# Tuning a nanobody against a DUF4258 protein

The target is a DUF4258 domain-containing protein from Candidatus Kaiserbacteria, or possibly one domain of it.

Target sequence: MKIEFTNHAQRRMRERNLSRRQLERFVSKPDSVEVSSKNSLRFLLKKRYRHRTSGKDHLLMAICERHGDVLVVVTIVDTSQIRKYS

Starting nanobody: QVQLVETGGGLVQAGGSLRLSCVASGGNFILLTMGWFRQAPGKERDFVAGINMISGDTYYQDSVKGRFTISRDNAKNTVYLQMNSLKPEDTAVYYCKARIIDFNSPRGLADVWGRGTLVTVSS

Backbone model:
Amino acid sequence: MKIEFTNHAQRRMRERNLSRRQLERFVSKPDSVEVSSKNSLRFLLKKRYRHRTSGKDHLLMAICERHGDVLVVVTIVDTSQIRKYS
Amino acid sequence: QVQLVETGGGLVQAGGSLRLSCVASGGNFILLTMGWFRQAPGKERDFVAGINMISGDTYYQDSVKGRFTISRDNAKNTVYLQMNSLKPEDTAVYYCKARIIDFNSPRGLADVWGRGTLVTVSS
């Protein structure tokens, strides 16, 4: 399975100082997955982690789509507001 | 829906080799991780080896390092366990496990187990 990132996702990763390798690790080991009832190719990955620079727990979310043998990361959200998005 | 089928078990002399295969099929899914566990008579099921199906990273129980090699073929949804220098202590039923994204389930994330394949190592 190849992983690709949209231009939007890459911009969000740069804003959050997240590398491709970090995203590949997160995508492969999510805490939870939500599959879209309206688009069977789309899913949301969630993973809680300790944000190193702030010292706080964060929730990393990735909106993804499957296109054959390619997993496309459409966008990410990295937030300390874990309860709001859990 | 999603099924794992192990093959390659059997009887082998100590010092010999076997290659196990596990094929995932059925439904619409993405494999996240796959691995092998084993259960000897009267014992709990123990981790043997695992592979991240996305990154290719591998993990091994200490007792099998250097003797066992896990590998993948993503195009075939298959994982392999090459077992070399087999010992009587390796005698067990070997189970394949996968963690998947299941697009036919709203929960999405699932663990799937195979039925197992018996490996017997005679001294």

The site centers on a target strand surface carrying Val33, Val35, Phe43 and Arg66, flanked by Pro30, helical Ser28 and the N-terminus. All three of the nanobody's binding loops, CDR1, CDR2 and CDR3, touch it. Numbering runs sequentially along each chain and follows no antibody scheme.

All structures and binding effects here are predicted by computation, not measured. Each variant mutates the baseline, meaning the best nanobody so far, and is compared with it.

## CDR1 and CDR2 beside the target helix

The first variant changes threonine 33 to glutamate in CDR1, with isoleucine 54 to valine and serine 55 to aspartate in CDR2, and comes out far behind in the prediction. Ile54 originally rests against target Met1, Ile3 and Ser28, Thr33 grazes Ser28, and Ser55 has no lasting partner. The variant cannot be placed reliably, so shorter packing and added negative charge are only possible causes.

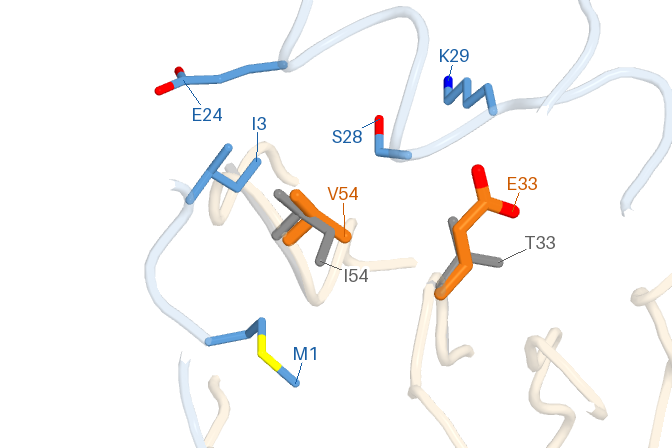
Isoleucine 54 to valine and threonine 33 to glutamate, overlaid on the earlier pose near target Met1, Ile3 and Ser28, with old side chains gray, new ones orange and target residues blue. In every panel, a dashed line is a polar contact in that particular model; the text counts only contacts that most of the models share.

Mutating tyrosine 59 to aspartate in CDR2 leaves predicted affinity essentially unchanged. The tyrosine only brushes target Lys29, and aspartate forms no stable contact despite its complementary charge. The starting design remains the baseline.

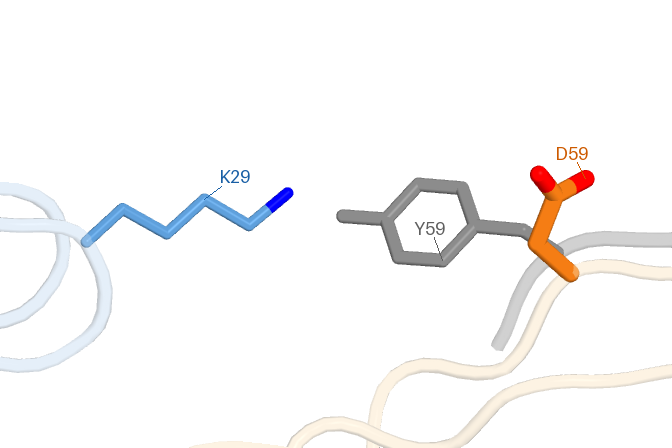
Tyrosine 59 to aspartate, with target Lys29.

## CDR3 along the strands

Phenylalanine 103 to leucine together with proline 106 to arginine gives a predicted gain, and both enter the baseline. Leucine keeps the ring's contacts with target Phe43 and Arg66 but gives up Val35 and Leu41. Where Pro106 skimmed the target, Arg106 makes a backbone-to-backbone hydrogen bond with Val35. Proline lacks an amide hydrogen and restricts the chain, so replacing it may ease this pairing, though neither mutation is tested alone.

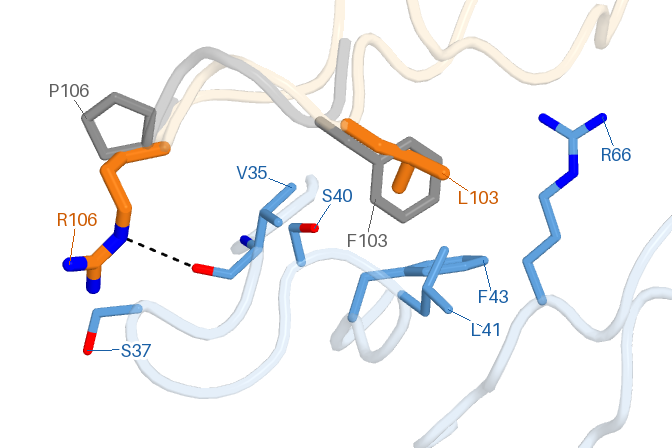
Phenylalanine 103 to leucine and proline 106 to arginine, with target Val35, Phe43 and Arg66.

Changing isoleucine 101 to methionine, serine 105 to leucine and leucine 109 to histidine is strongly disfavored by the calculation. In the baseline, Ile101 covers target Val33 and Phe43, Leu109 covers Pro30 and Val33, and Ser105 just reaches Val35. No dependable pose emerges, perhaps because a flexible methionine and a polar histidine disturb two hydrophobic contacts at once.

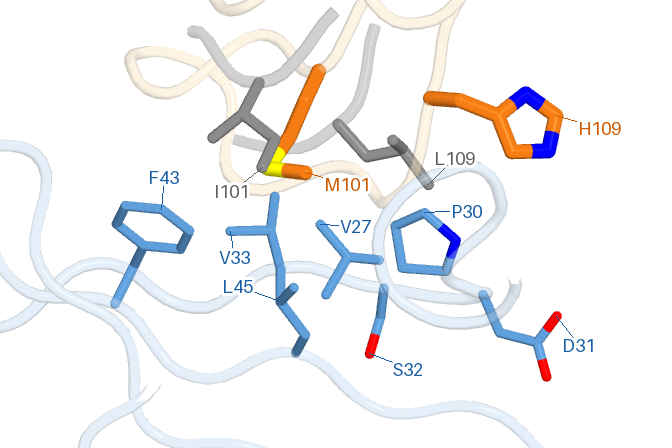
Isoleucine 101 to methionine and leucine 109 to histidine, with target Pro30, Val33 and Phe43.

## CDR1 around Ser28 and Pro30

On its own, leucine 32 to phenylalanine produces a large predicted loss. Leu32 sits against target Ser28 and Pro30, whereas the variant has no trustworthy placement. Both side chains are hydrophobic, so the rigid, bulkier ring probably fits poorly.

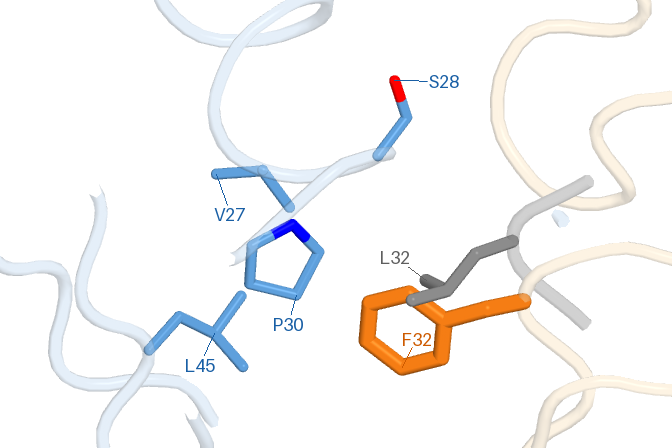
Leucine 32 to phenylalanine, with target Ser28 and Pro30.

Next door, threonine 33 to leucine comes out level in the prediction and is not kept. A faint touch on target Ser28 gives way to packing against Lys29, showing that a new contact need not bring a benefit.

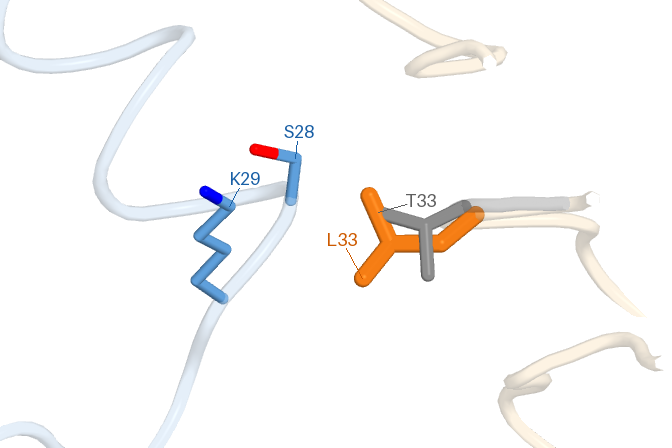
Threonine 33 to leucine, with target Ser28 and Lys29.

## The CDR3 backbone and its neighbors

Reverting leucine 103 to phenylalanine and arginine 106 to proline, while changing serine 105 to glycine, is expected to reduce affinity. Phe103 meets target Val35, Ser40 and Phe43, but Pro106 loses the backbone bond to Val35 and Gly105 makes no consistent contact. This supports the earlier pair of mutations, although the glycine clouds the comparison.

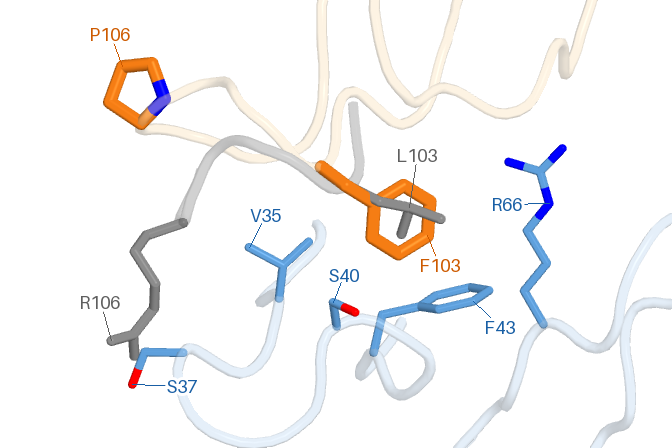
Leucine 103 to phenylalanine and arginine 106 to proline, with target Val35, Ser40 and Phe43.

Tyrosine 59 to asparagine with leucine 109 to arginine falls behind in the prediction. Asn59 loses the light touch on target Lys29. Arg109 still packs against Val33 and now hydrogen-bonds to the backbone of Pro30 and Asp31, but no longer packs on Pro30. Since position 59 tolerated aspartate, the likelier cost is putting a charge where leucine covered a nonpolar surface.

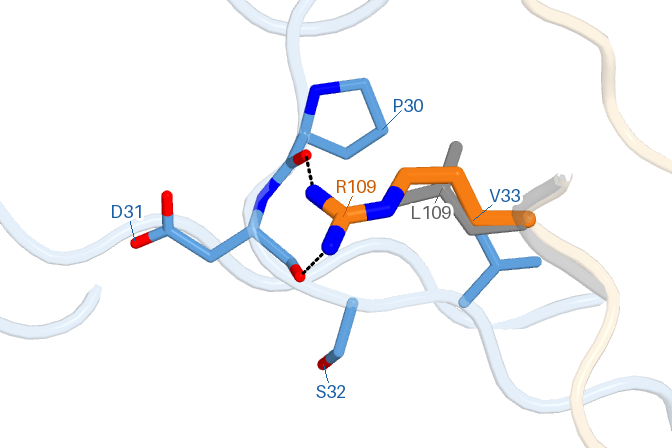
Leucine 109 to arginine, with target Pro30, Asp31 and Val33.

The single mutation aspartate 102 to asparagine is favored by the calculation and joins the baseline. Either residue only grazes target Val35. Binder Ile54 regains a contact with target Met1, but unsuccessful variants do that too. The contacts do not explain the result; removing a negative charge may help the loop's shape or electrostatics.

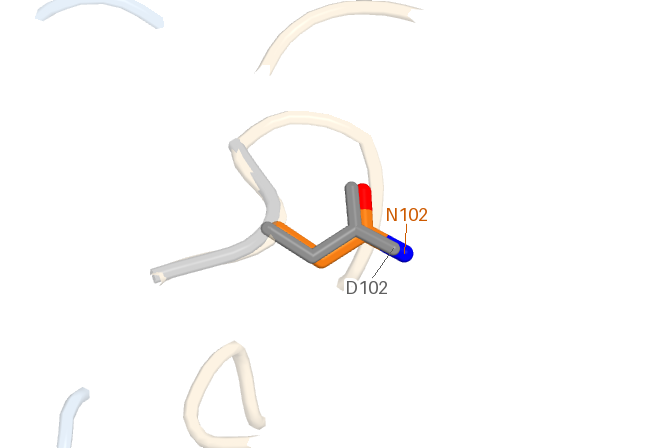
Aspartate 102 to asparagine, with no target residue near enough to be drawn.

Combining serine 105 to phenylalanine, glycine 108 to alanine and leucine 109 to tyrosine is expected to reduce affinity sharply. Phe105 remains marginal, and Ala108 keeps glycine's backbone bond to target Val33 while adding packing there. Tyr109 retains Pro30 and Val33, reaches Asp31 and hydrogen-bonds to the Pro30 backbone, while binder Arg106 loses target Ser37. These mostly richer contacts leave the outcome unexplained, though the added bulk could strain the loop.

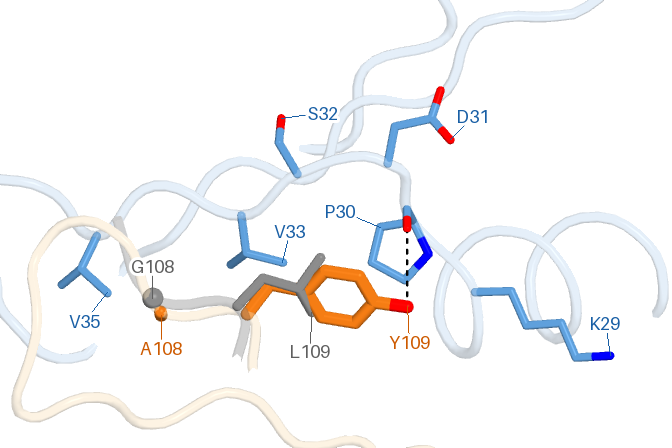
Leucine 109 to tyrosine and glycine 108 to alanine, with target Pro30, Asp31 and Val33.

Phenylalanine 29 to isoleucine in CDR1, with arginine 107 to lysine and glycine 108 to isoleucine in CDR3, brings a large predicted loss. Position 29 keeps its backbone bond to target Arg66, and Lys107 loses a slight touch on Val33. Ile108 packs against Val33 and Val35, but the backbone bonds from binder positions 106 and 108 both disappear. A branched side chain replacing glycine may push the loop off the strand.

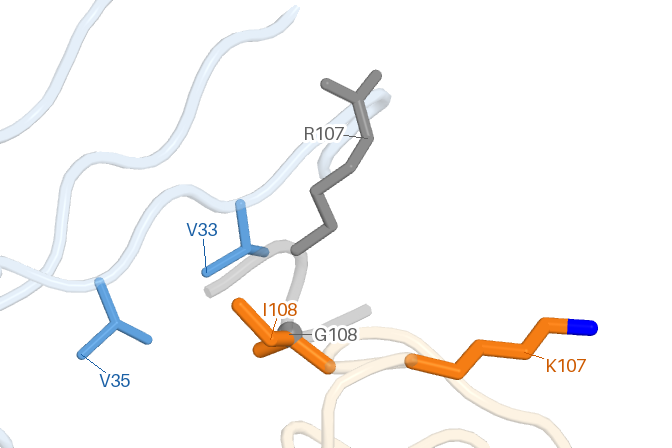
Glycine 108 to isoleucine and arginine 107 to lysine, with target Val33 and Val35.

## Hydrophobic contacts across the loops

Shrinking leucine 32 to alanine leaves the variant far behind in the prediction. Alanine still touches target Ser28 but no longer reaches Pro30, and new contacts from binder Ile30 and Ile54 do not compensate. With both a larger and a smaller residue disfavored, this position appears to need leucine's size.

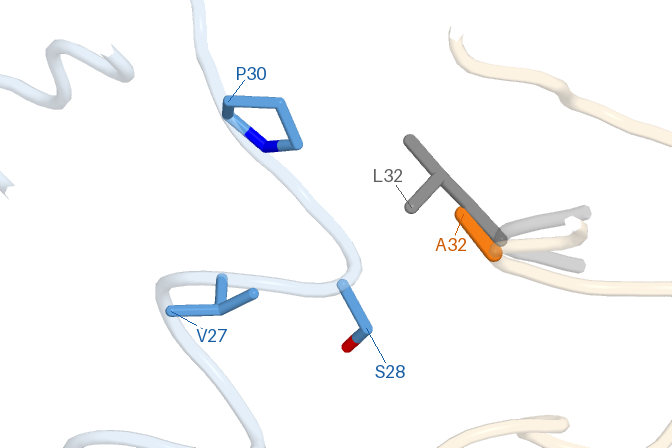
Leucine 32 to alanine, with target Ser28 and Pro30.

The calculation disfavors isoleucine 30 to tryptophan, isoleucine 54 to serine and arginine 107 to isoleucine, made together. The nanobody adopts a different pose. Position 30 leaves target Met1 and Arg66 for a patch including Val35, Phe43 and Leu44. Ser54 hydrogen-bonds to Glu34, and Ile107 moves to His8, Arg12 and Thr75. Altering both isoleucines that packed on the target's N-terminus may undermine the original orientation.

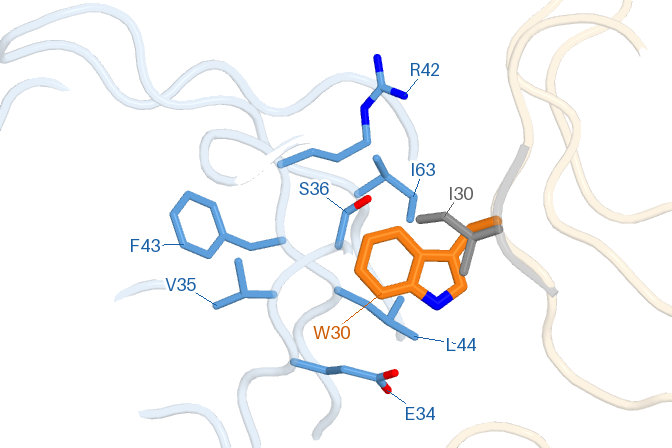
Isoleucine 30 to tryptophan, with the old binder overlaid on the new pose beside target Val35, Phe43 and Leu44.

Leucine 32 to isoleucine, isoleucine 101 to valine and serine 105 to proline together yield a steep predicted loss. No reliable pose remains to show the fate of the packing on target Pro30, Val33 and Phe43. Even conservative swaps change branching or reach, and proline constrains the backbone, so any of the three could be responsible.

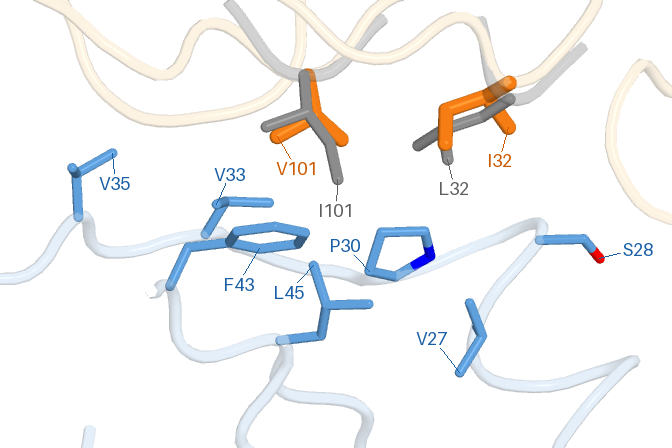
Leucine 32 to isoleucine and isoleucine 101 to valine, with target Pro30, Val33 and Phe43.

## The helix face and the strand surface

Methionine 34 to valine in CDR1, serine 55 to asparagine in CDR2 and serine 105 to leucine in CDR3 come out ahead in the prediction, and all three are carried forward. Position 34 stays out of contact, and Leu105 only brushes target Val35. Asn55 now packs against target Glu24, while binder Ile54 trades Met1 for Glu24 and Val27. Fuller coverage of the helix may outweigh the loss of Gly108's backbone bond to target Val33, but no single mutation can be credited.

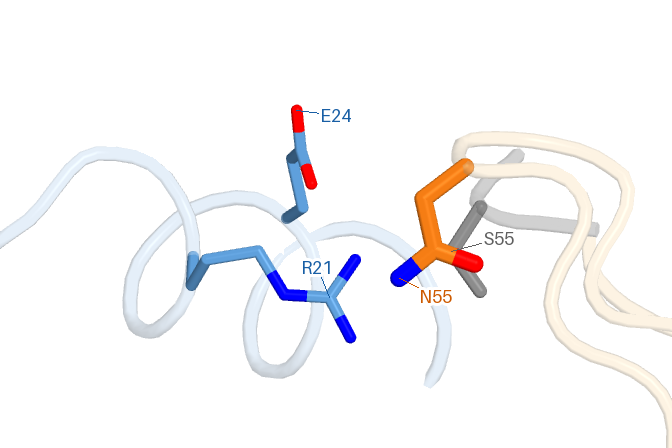
Serine 55 to asparagine, with target Arg21 and Glu24.

Changing isoleucine 54 to valine, leucine 105 to arginine and arginine 106 to tyrosine is heavily disfavored by the calculation. Val54 retains target Ile3 and Ser28 but loses Glu24 and Val27. Neither new CDR3 residue holds a contact, and the backbone bond to target Val35 vanishes. Tyrosine has an amide hydrogen too, so that bond evidently takes more than avoiding proline.

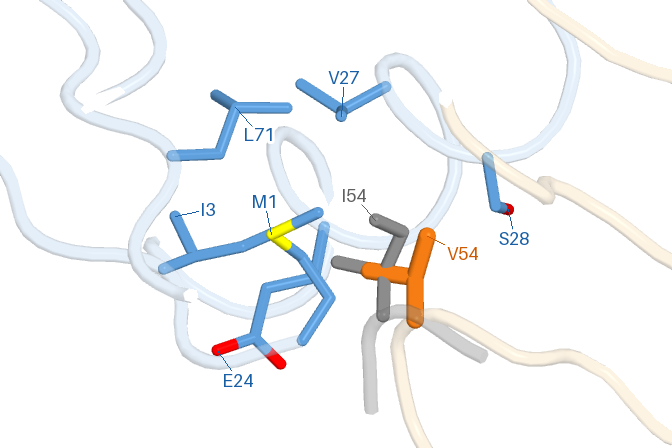
Isoleucine 54 to valine, with target Ile3, Glu24, Val27 and Ser28.

Leucine 103 to tyrosine, made alone, is expected to reduce affinity. Leucine now lies against target Val35 and Phe43; tyrosine keeps Phe43 but exchanges Val35 for Leu41 and Arg66. Binder Gly108 recovers its backbone bond, while Ile54 loses target Val27. As in the phenylalanine comparisons, a compact aliphatic side chain seems to suit this spot better than a ring.

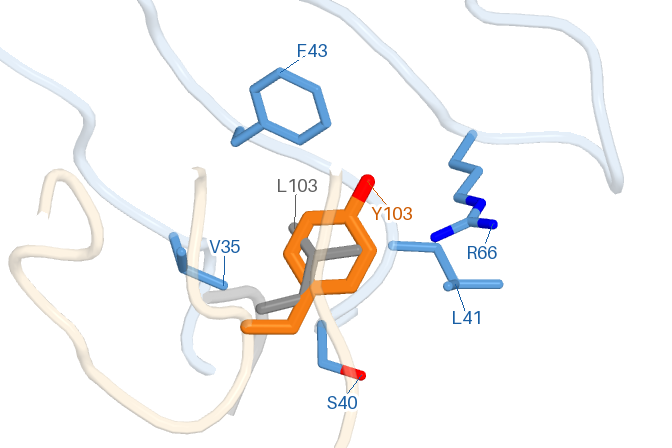
Leucine 103 to tyrosine, with target Val35, Leu41, Phe43 and Arg66.

Threonine 33 to isoleucine in CDR1 with isoleucine 100 to leucine in CDR3 makes no clear difference to the prediction, so the baseline stands. Ile33 only skims target Ser28 and Lys29, and position 100 has no lasting target contact either way.

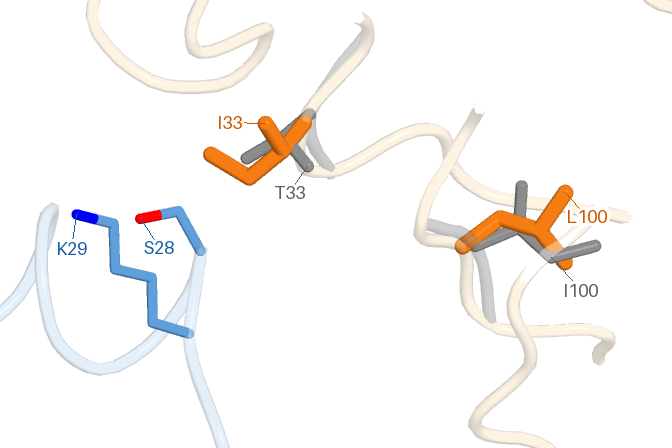
Threonine 33 to isoleucine and isoleucine 100 to leucine, with target Ser28 and Lys29.

## The resulting interface

The best design carries Val34, Asn55, Asn102, Leu103, Leu105 and Arg106. It comes out far ahead of the start in the prediction, with a confidently modelled interface that also includes a salt bridge from binder Asp57 to target Arg21.

Final nanobody: QVQLVETGGGLVQAGGSLRLSCVASGGNFILLTVGWFRQAPGKERDFVAGINMINGDTYYQDSVKGRFTISRDNAKNTVYLQMNSLKPEDTAVYYCKARIINLNLRRGLADVWGRGTLVTVSS

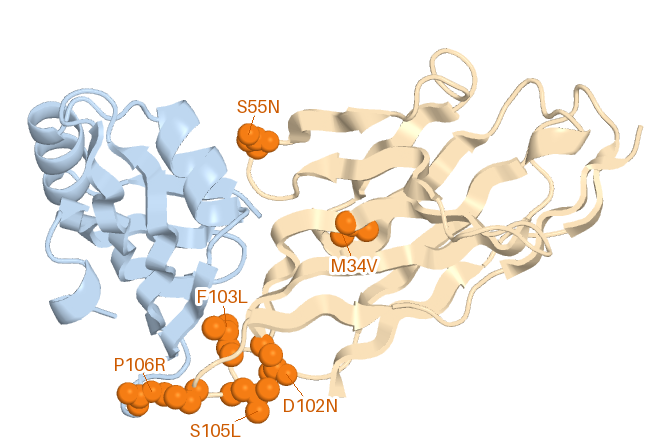
The final complex, with the target pale blue, the binder pale orange and side chains that differ from the start as orange spheres.

The predictions favor closely fitted aliphatic side chains on this target. The clearest cases are binder Leu32 against target Ser28 and Pro30, and binder Leu103 against target Val35 and Phe43. Combined mutations also support keeping Ile30 by the target's N-terminus, Ile54 on its helix, and Ile101 and Leu109 over its Val33.

Around these, the favored design has Arg106 pairing its backbone with target Val35, a neutral Asn102, Asn55 beside target Glu24 and a small Gly108. It retains hydrogen bonds from Phe29's backbone to target Arg66 and from Asn52 to target Ser28. Binder positions 33, 59 and 100 tolerate some substitutions without predicted benefit.

The calculations argue against resizing position 32 or placing tyrosine at 103. Less directly, they disfavor shortening 54, proline at 106, bulk at 108, and polar or aromatic replacements at 109, even when these add contacts.